Biochemist: The target is Dirigent protein 22 from a flowering plant, and the binder is a nanobody, numbered sequentially along its chain.

Target: MIQKAVSNSSTSFGSITMTDNALTSDVPVNSTVVGQSQGFYAGAAQRELGFLMAMNFAFKTGKYNGSTITILGRNTVFSKVREMTVVGGSGIFRLARGYVEARTKWFDPKTGDATVEYNCYVLHY

Starting nanobody: EVQLVESGGGLVQPGGSLRLSCAASGRTISDYDMAWYRQAPGKGRELVAGIDVEGKTNYADSVKGRFTISRDNAKNTLYLQMNSLRPEDTAVYYCAARRVIHVGLISIRLLGYNYWGQGTLVTVSS

The two are predicted to dock like this:
């Protein structure tokens, strides 16, 4: 089956953007770096702004150092709270399942910079 | 290891009030999401009210406007104020907790609750 592509730059359909963002101890950008959020987001909706997010929370400090939580989900960027799936992880989070709630704490429209808080709810194995 | 002990249950007439307490020991509750569950005879446990580490509350629809959950971290105690009690509120009430661990702006907690008290019986009858 051939689907007609809808080219719409306002929805970013078909785009893929790689990300490697610092996980900081607090909201200010100069806060201590405690890990990285690494992955991509892809414009996955032809007629609205909806992203497929795939990312690893790679922890570099504390008892979780060297472990990851793996997130896969739909991010409707205009929602106050975005729920995405914890599909797994590594290290202490091996075979983890659960969900995460993402909330934007701060956004600079001039630079596009944002600080996002993530609340993870994890089943332990 | 946090330990939880409920108190304040008893017999009350419909329309009456009770205040349940859950005394915690072993660890301060400031790092814990806390909740009240209840279990009526022959039924499963159900969430009544929850309060997270930031003080944000949530309630079962059946108790909204009648019950108030609160926490006093200095006294290491969780409370449930129950007003306008009805016979269907009759149950054993359980205090529950789960630890919240922060790694920067990421919080990690169990999906469910893993620390429980023994329960306190509330009976609402004429």
């Amino acid at each position: 089956m051939i689907q007609k592509a809808v080219s719409n730059s306002s929805t970013s359909f078909g785009s893929i953007t790689m990300t490697d963002n610092a996980l900081t101890s607090d909201v200010p950008v100069n806060s201590t770096v405690v890990g990285q959020s690494q992955g991509f987001y892809a414009g996955a909706a032809q007629r609205e702004l909806g992203f497929l997010m795939a990312m690893n929370f790679a922890f570099k400090t504390g008892k979780y150092n060297g472990s990851t939580i793996t997130i896969l989900g739909r991010n409707t960027v205009f929602s106050k709270v975005r729920e995405m799936t914890v599909v797994g992880g590594s290290g202490i989070f091996r075979l983890a399942r659960g969900y995460v709630e993402a909330r934007t704490k701060w956004f600079d429209p001039k630079t596009g910079d944002a600080t996002v808080e993530y609340n993870c709810y994890v089943l332990h194995y | 290891e946090v330990q939880l002990v409920e108190s304040g249950g008893g017999l009350v007439q419909p329309g009456g009030s009770l205040r349940l307490s859950c005394a915690a020991s072993g660890r301060t509750i400031s790092d814990y999401d806390m909740a009240w569950y209840r279990q009526a005879p022959g039924k499963g446990r159900e969430l009544v009210a929850g309060i997270d580490v930031e003080g944000k509350t949530n309630y079962a629809d059946s108790v909204k406007g009648r019950f108030t959950i609160s926490r006093d971290n200095a006294k290491n105690t969780l409370y449930l104020q129950m007003n306008s009690l009805r016979p269907e509120d009759t149950a054993v009430y359980y205090c529950a907790a789960r630890r919240v661990i922060h790694v920067g702006l990421i919080s990690i907690r169990l999906l469910g609750y893993n620390y429980w008290g023994q329960g306190t019986l509330v009976t609402v009858s004429s």

How does the starting design sit?

Structural biologist: Its CDR3 runs alongside a target strand, with binder Leu105, Ser107, Arg109 and Leu111 making backbone hydrogen bonds to target Tyr118, Cys120 and Val122. Binder Ile101, Val103, Ile106 and Ile108 cover a largely aromatic patch that includes target Phe57, Phe59, Tyr64 and Phe93. In CDR2, Glu54 and Lys56 lie near like charges, target Glu117 and Arg103 respectively. All the structures and binding effects here are computed, and would need confirming by experiment.

Biochemist: What does L105S+R109W do?

Structural biologist: It is predicted to impair binding severely, so the starting design remains the current lead. Binder Leu105 rests against target Asp26 and Val27, and binder Arg109 against target Tyr121. Serine removes nonpolar surface, while tryptophan puts a rigid ring in place of a flexible, charged chain. The mutant cannot be placed reliably, and either change could be responsible.

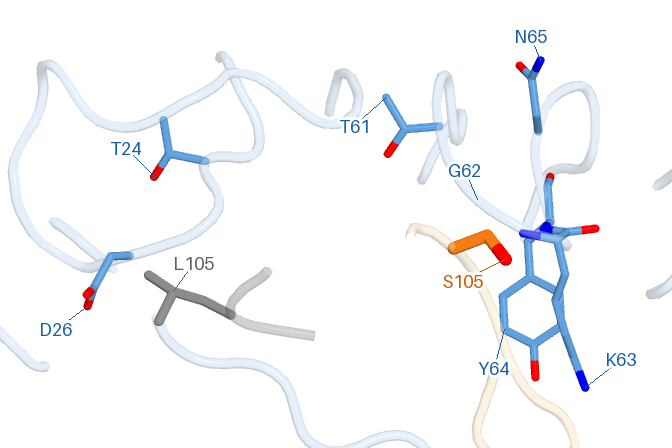
L105S overlaid on the earlier pose near target Thr24, Asp26 and Tyr64, with the old side chain gray, the new one orange and target residues blue. These views use one predicted model apiece and draw its polar contacts as dashes; only those that persist from model to model count as bonds in the text.

Biochemist: How about K56R+I108V?

Structural biologist: The calculation favors this pair, and both changes carry forward. Binder Arg56 is still near the positive target Arg103, but now packs against it, forms a salt bridge with target Glu117 and hydrogen-bonds to target Asn119. The smaller binder Val108 keeps target Tyr64, Ile69 and Phe93 but loses Phe59, and binder Leu105 lets go of target Thr24 and Asp26. Arginine's new polar contacts are a plausible source of the gain, though neither change is tested alone.

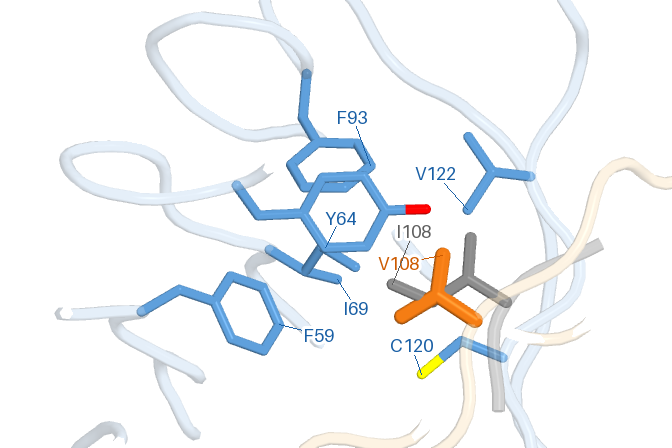
I108V among target Phe59, Tyr64, Ile69 and Phe93.

Biochemist: And S107Y on top of that?

Structural biologist: It is predicted to strengthen binding, and this mutant becomes the current lead. Serine's hydrogen bond to target Asn119 gives way to a ring lying against target Glu117 and Asn119, with the backbone pairing intact. Covering more of the strand may be worth more than that small polar contact. Nearby, binder Ile101 gains target Tyr125, and binder Val108 trades target Tyr64 for Cys120.

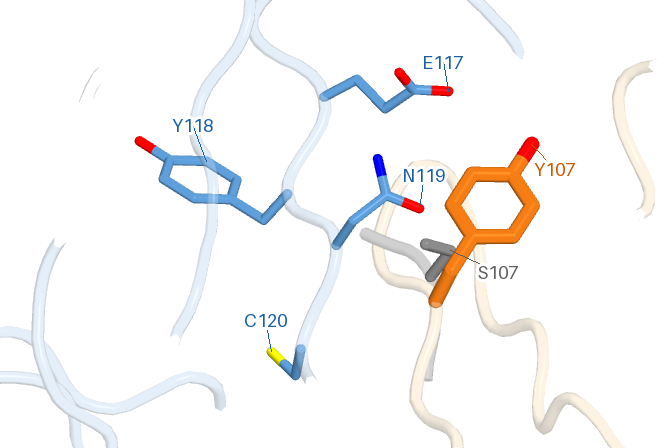
S107Y beside target Glu117, Tyr118, Asn119 and Cys120.

Biochemist: What happens with I101L?

Structural biologist: That is expected to hurt, so isoleucine stays. Both side chains touch target Tyr64, Phe93 and Tyr125, so the contacts don't explain the difference. Isoleucine branches closer to the backbone, which might suit the loop's shape better.

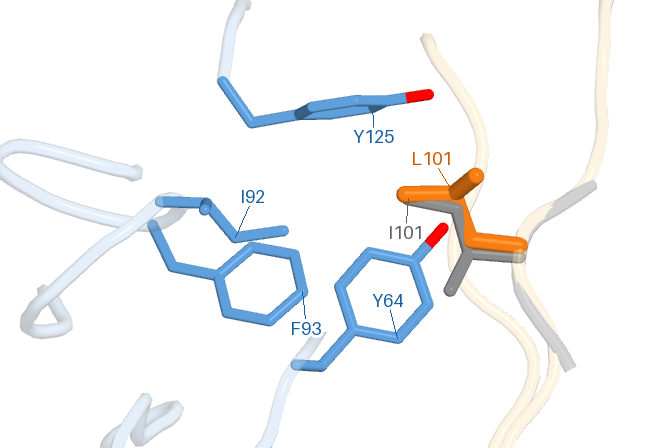
I101L with target Tyr64, Phe93 and Tyr125.

Biochemist: How does L111Q fare?

Structural biologist: It is strongly disfavored by the calculation. In the current lead, binder Leu111 lies against target Tyr99 and Leu123 while its backbone bonds to target Val122. With glutamine, no dependable arrangement emerges. Its amide is probably a poor match for that nonpolar spot at the end of the paired strand.

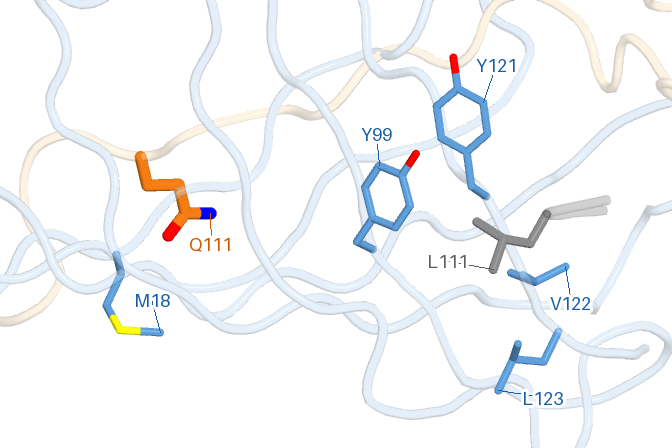
L111Q superimposed on the earlier pose, near target Tyr99, Val122 and Leu123.

Biochemist: What about E54D+Y107T?

Structural biologist: Together they are predicted to weaken binding greatly. Binder Asp54 escapes the like charge of target Glu117 but finds no lasting partner. Binder Thr107 keeps the backbone pairing and hydrogen-bonds to target Asn119, as serine does, but lacks the ring's packing. Although binder Leu105 regains target Thr24 and Asp26, binder Arg56 loses its salt bridge and binder Arg98 leaves target Tyr121. The lost packing and salt bridge may explain the drop, but the blame can't be divided between the changes.

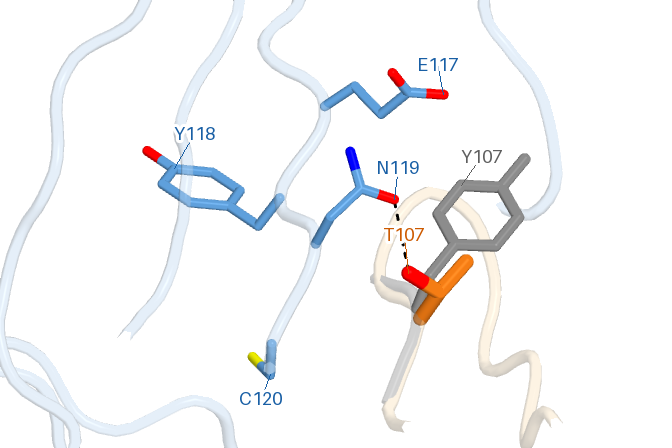
Y107T along target Glu117, Tyr118, Asn119 and Cys120.

Biochemist: What is the prediction for I101P?

Structural biologist: It is expected to hurt badly. Isoleucine sits against target Tyr64, Phe93 and Tyr125, whereas the proline mutant has no trustworthy placement. Proline restricts the backbone and removes its amide hydrogen, so it may distort CDR3 as well as offering those rings less surface.

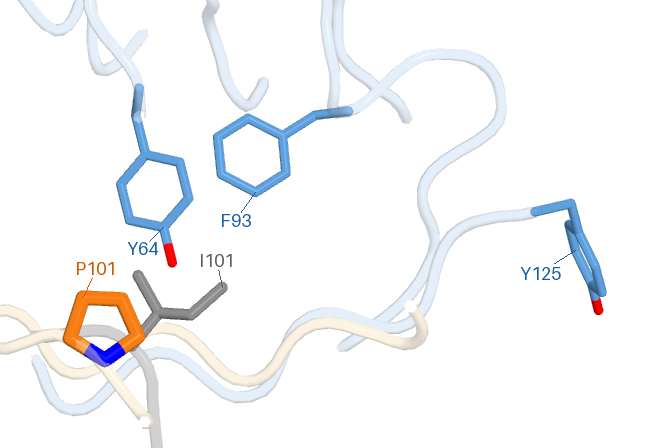
I101P shown with target Tyr64, Phe93 and Tyr125.

Biochemist: And R109S?

Structural biologist: The calculation heavily disfavors it. Besides its backbone bonds to target Cys120 and Val122, binder Arg109 hydrogen-bonds to target Asn119 and lies along target Tyr121. Serine could in principle keep the backbone bonds, yet the mutant's position on the target is uncertain. That suggests the long side chain helps hold the pairing in place.

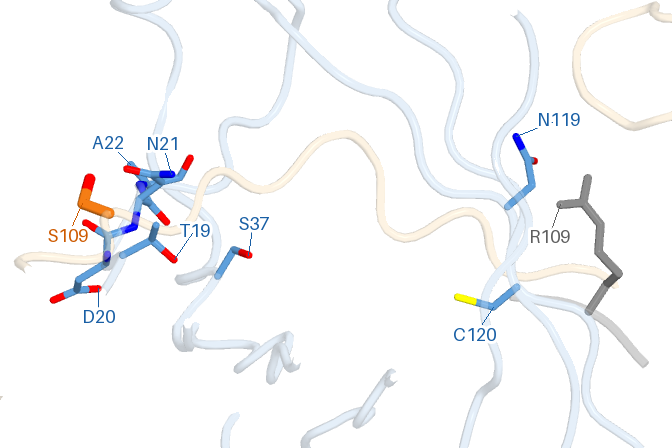
R109S overlaid on the earlier pose, with target Asp20, Asn21, Asn119 and Cys120.

Biochemist: Where does I101N come out?

Structural biologist: It is predicted to impair binding sharply. Asparagine gives up isoleucine's contacts with target Tyr64, Phe93 and Tyr125 and makes no consistent ones of its own, while binder Val108 loses target Cys120. The two side chains are similar in size, so polarity is a likely problem against this aromatic surface.

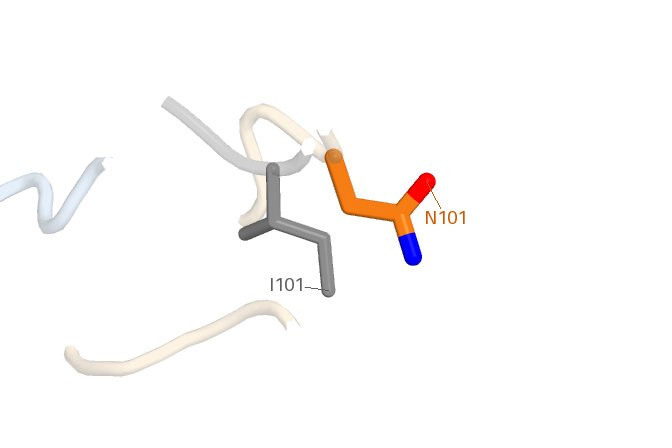
I101N with the old binder laid onto the new pose, and no target residue close enough to draw.

Biochemist: What comes of V103A+L110R?

Structural biologist: This mutant is expected to hurt a great deal. In the current lead, binder Val103 touches target Val34, Phe59 and Tyr64, and binder Leu110 touches target Tyr125. Alanine shrinks one hydrophobic side chain and arginine puts a charge in place of the other. No convincing complex is predicted, and either change might account for that.

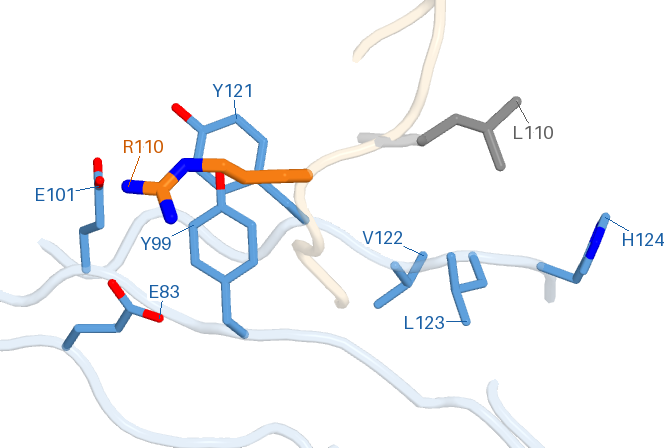
L110R superimposed on the earlier pose, near target Tyr99, Leu123 and His124.

Biochemist: How does I101F compare?

Structural biologist: It is predicted to weaken binding, though less than proline or asparagine. Phenylalanine keeps target Tyr64 and reaches target Lys63, but loses target Phe93 and Tyr125. Taken with leucine, this suggests that a sizeable hydrophobic residue limits the damage, while isoleucine's particular shape fits best.

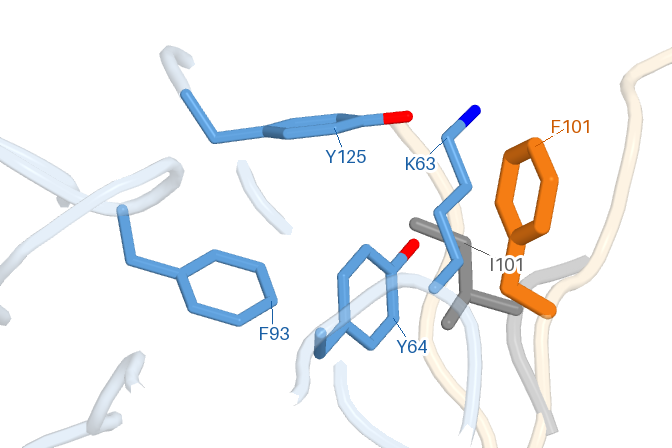
I101F with target Lys63, Tyr64, Phe93 and Tyr125.

Biochemist: What does E54R+L110D do?

Structural biologist: The pair is strongly disfavored, and its binding geometry is unresolved. Arginine at binder position 54 could in principle relieve the repulsion from target Glu117, while aspartate replaces the leucine that meets target Tyr125. Both mutants with a charge at binder position 110 fare very poorly, hinting that it should stay nonpolar, but each carries a second change.

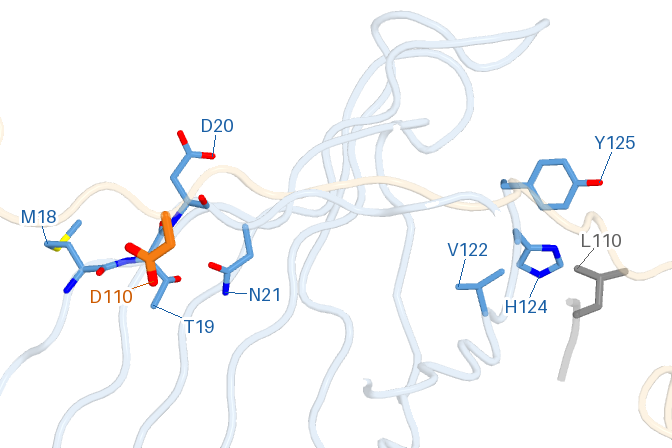
L110D overlaid on the earlier pose, with target Asp20, His124 and Tyr125.

Biochemist: And R109K?

Structural biologist: It is predicted to impair binding markedly, so arginine stays. Lysine retains the backbone bonds and the contact with target Tyr121, but loses the hydrogen bond to target Asn119. The nanobody also shifts, and its Val108 comes away from target Ile69. Positive charge alone seems insufficient, and the reach and hydrogen bonding of the guanidinium group may be what lysine and serine both lack.

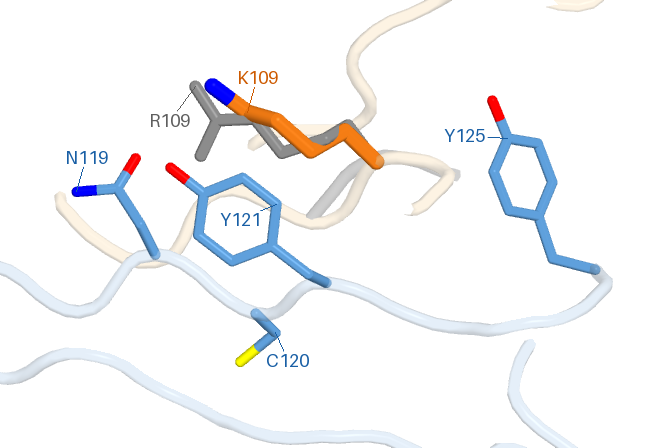
R109K beside target Asn119, Cys120, Tyr121 and Tyr125.

Biochemist: What about V103F?

Structural biologist: That is predicted to improve binding, making this mutant the current lead. Binder Phe103 keeps target Phe59 and Tyr64 and exchanges target Val34 for Thr61. A ring plausibly covers those aromatic neighbors better than valine does. Elsewhere, binder Glu54 gains a salt bridge with target Lys105 and binder Arg99 leaves the like charge of target Lys63, which may contribute, although binder Val108 loses target Cys120 and Val122.

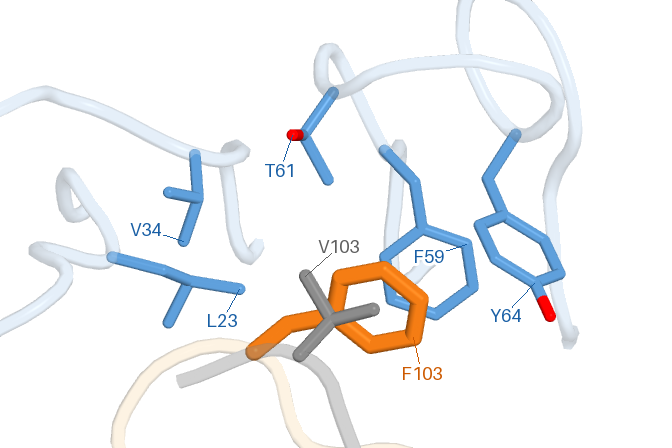
V103F among target Val34, Phe59, Thr61 and Tyr64.

Biochemist: How does V108A fare?

Structural biologist: It is expected to hurt severely, so valine stays. Binder Val108 rests on target Ile69 and Phe93, and with alanine the nanobody has no well-defined placement. Shortening isoleucine to valine is tolerated alongside K56R, but a lone methyl group probably cannot reach this hydrophobic surface.

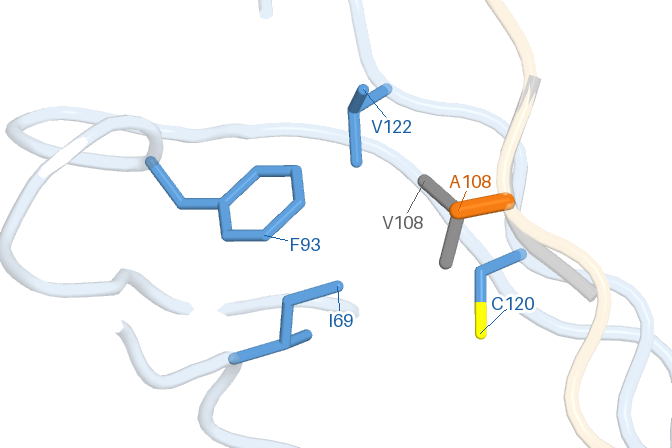
V108A with target Ile69, Phe93, Cys120 and Val122.

Biochemist: Which design is best overall?

Structural biologist: The one carrying K56R+V103F+S107Y+I108V. The calculation favors it by a wide margin over the start, and its interface is predicted with confidence.

Final nanobody: EVQLVESGGGLVQPGGSLRLSCAASGRTISDYDMAWYRQAPGKGRELVAGIDVEGRTNYADSVKGRFTISRDNAKNTLYLQMNSLRPEDTAVYYCAARRVIHFGLIYVRLLGYNYWGQGTLVTVSS

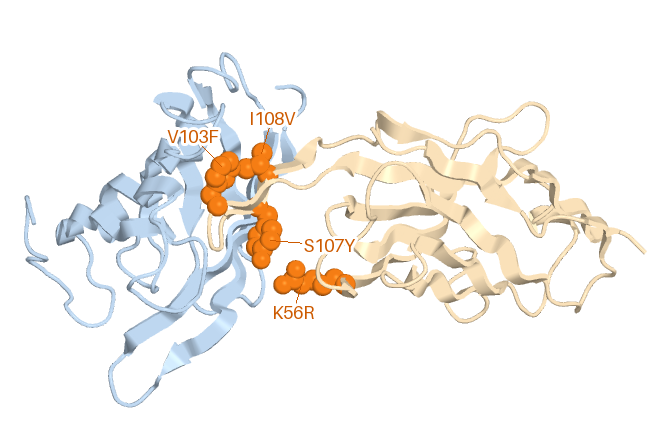
The whole final complex, with the target pale blue, the binder pale orange and the side chains that differ from the start as orange spheres.

Biochemist: So what does this target want from a binder?

Structural biologist: The predictions favor a CDR3 that pairs its backbone with the target strand from Tyr118 to Val122, supported by well-fitted side chains. Toward the aromatic patch, they favor binder Ile101, Phe103 and at least a valine's bulk at 108, with the unvaried Ile106 packing alongside. Along the strand, they favor binder Tyr107 over target Glu117 and Asn119, binder Arg109 at target Asn119 and Tyr121, and binder Leu111 against target Tyr99 and Leu123. In CDR2, Glu54 and Arg56 are modelled in salt bridges with target Lys105 and Glu117.

On the binder, the predictions argue against polar residues at 101 or 111, proline at 101, alanine at 108, and even conservative replacements of Ile101 or Arg109. Keeping Leu105 and Leu110 also looks prudent, though that evidence comes only from paired changes.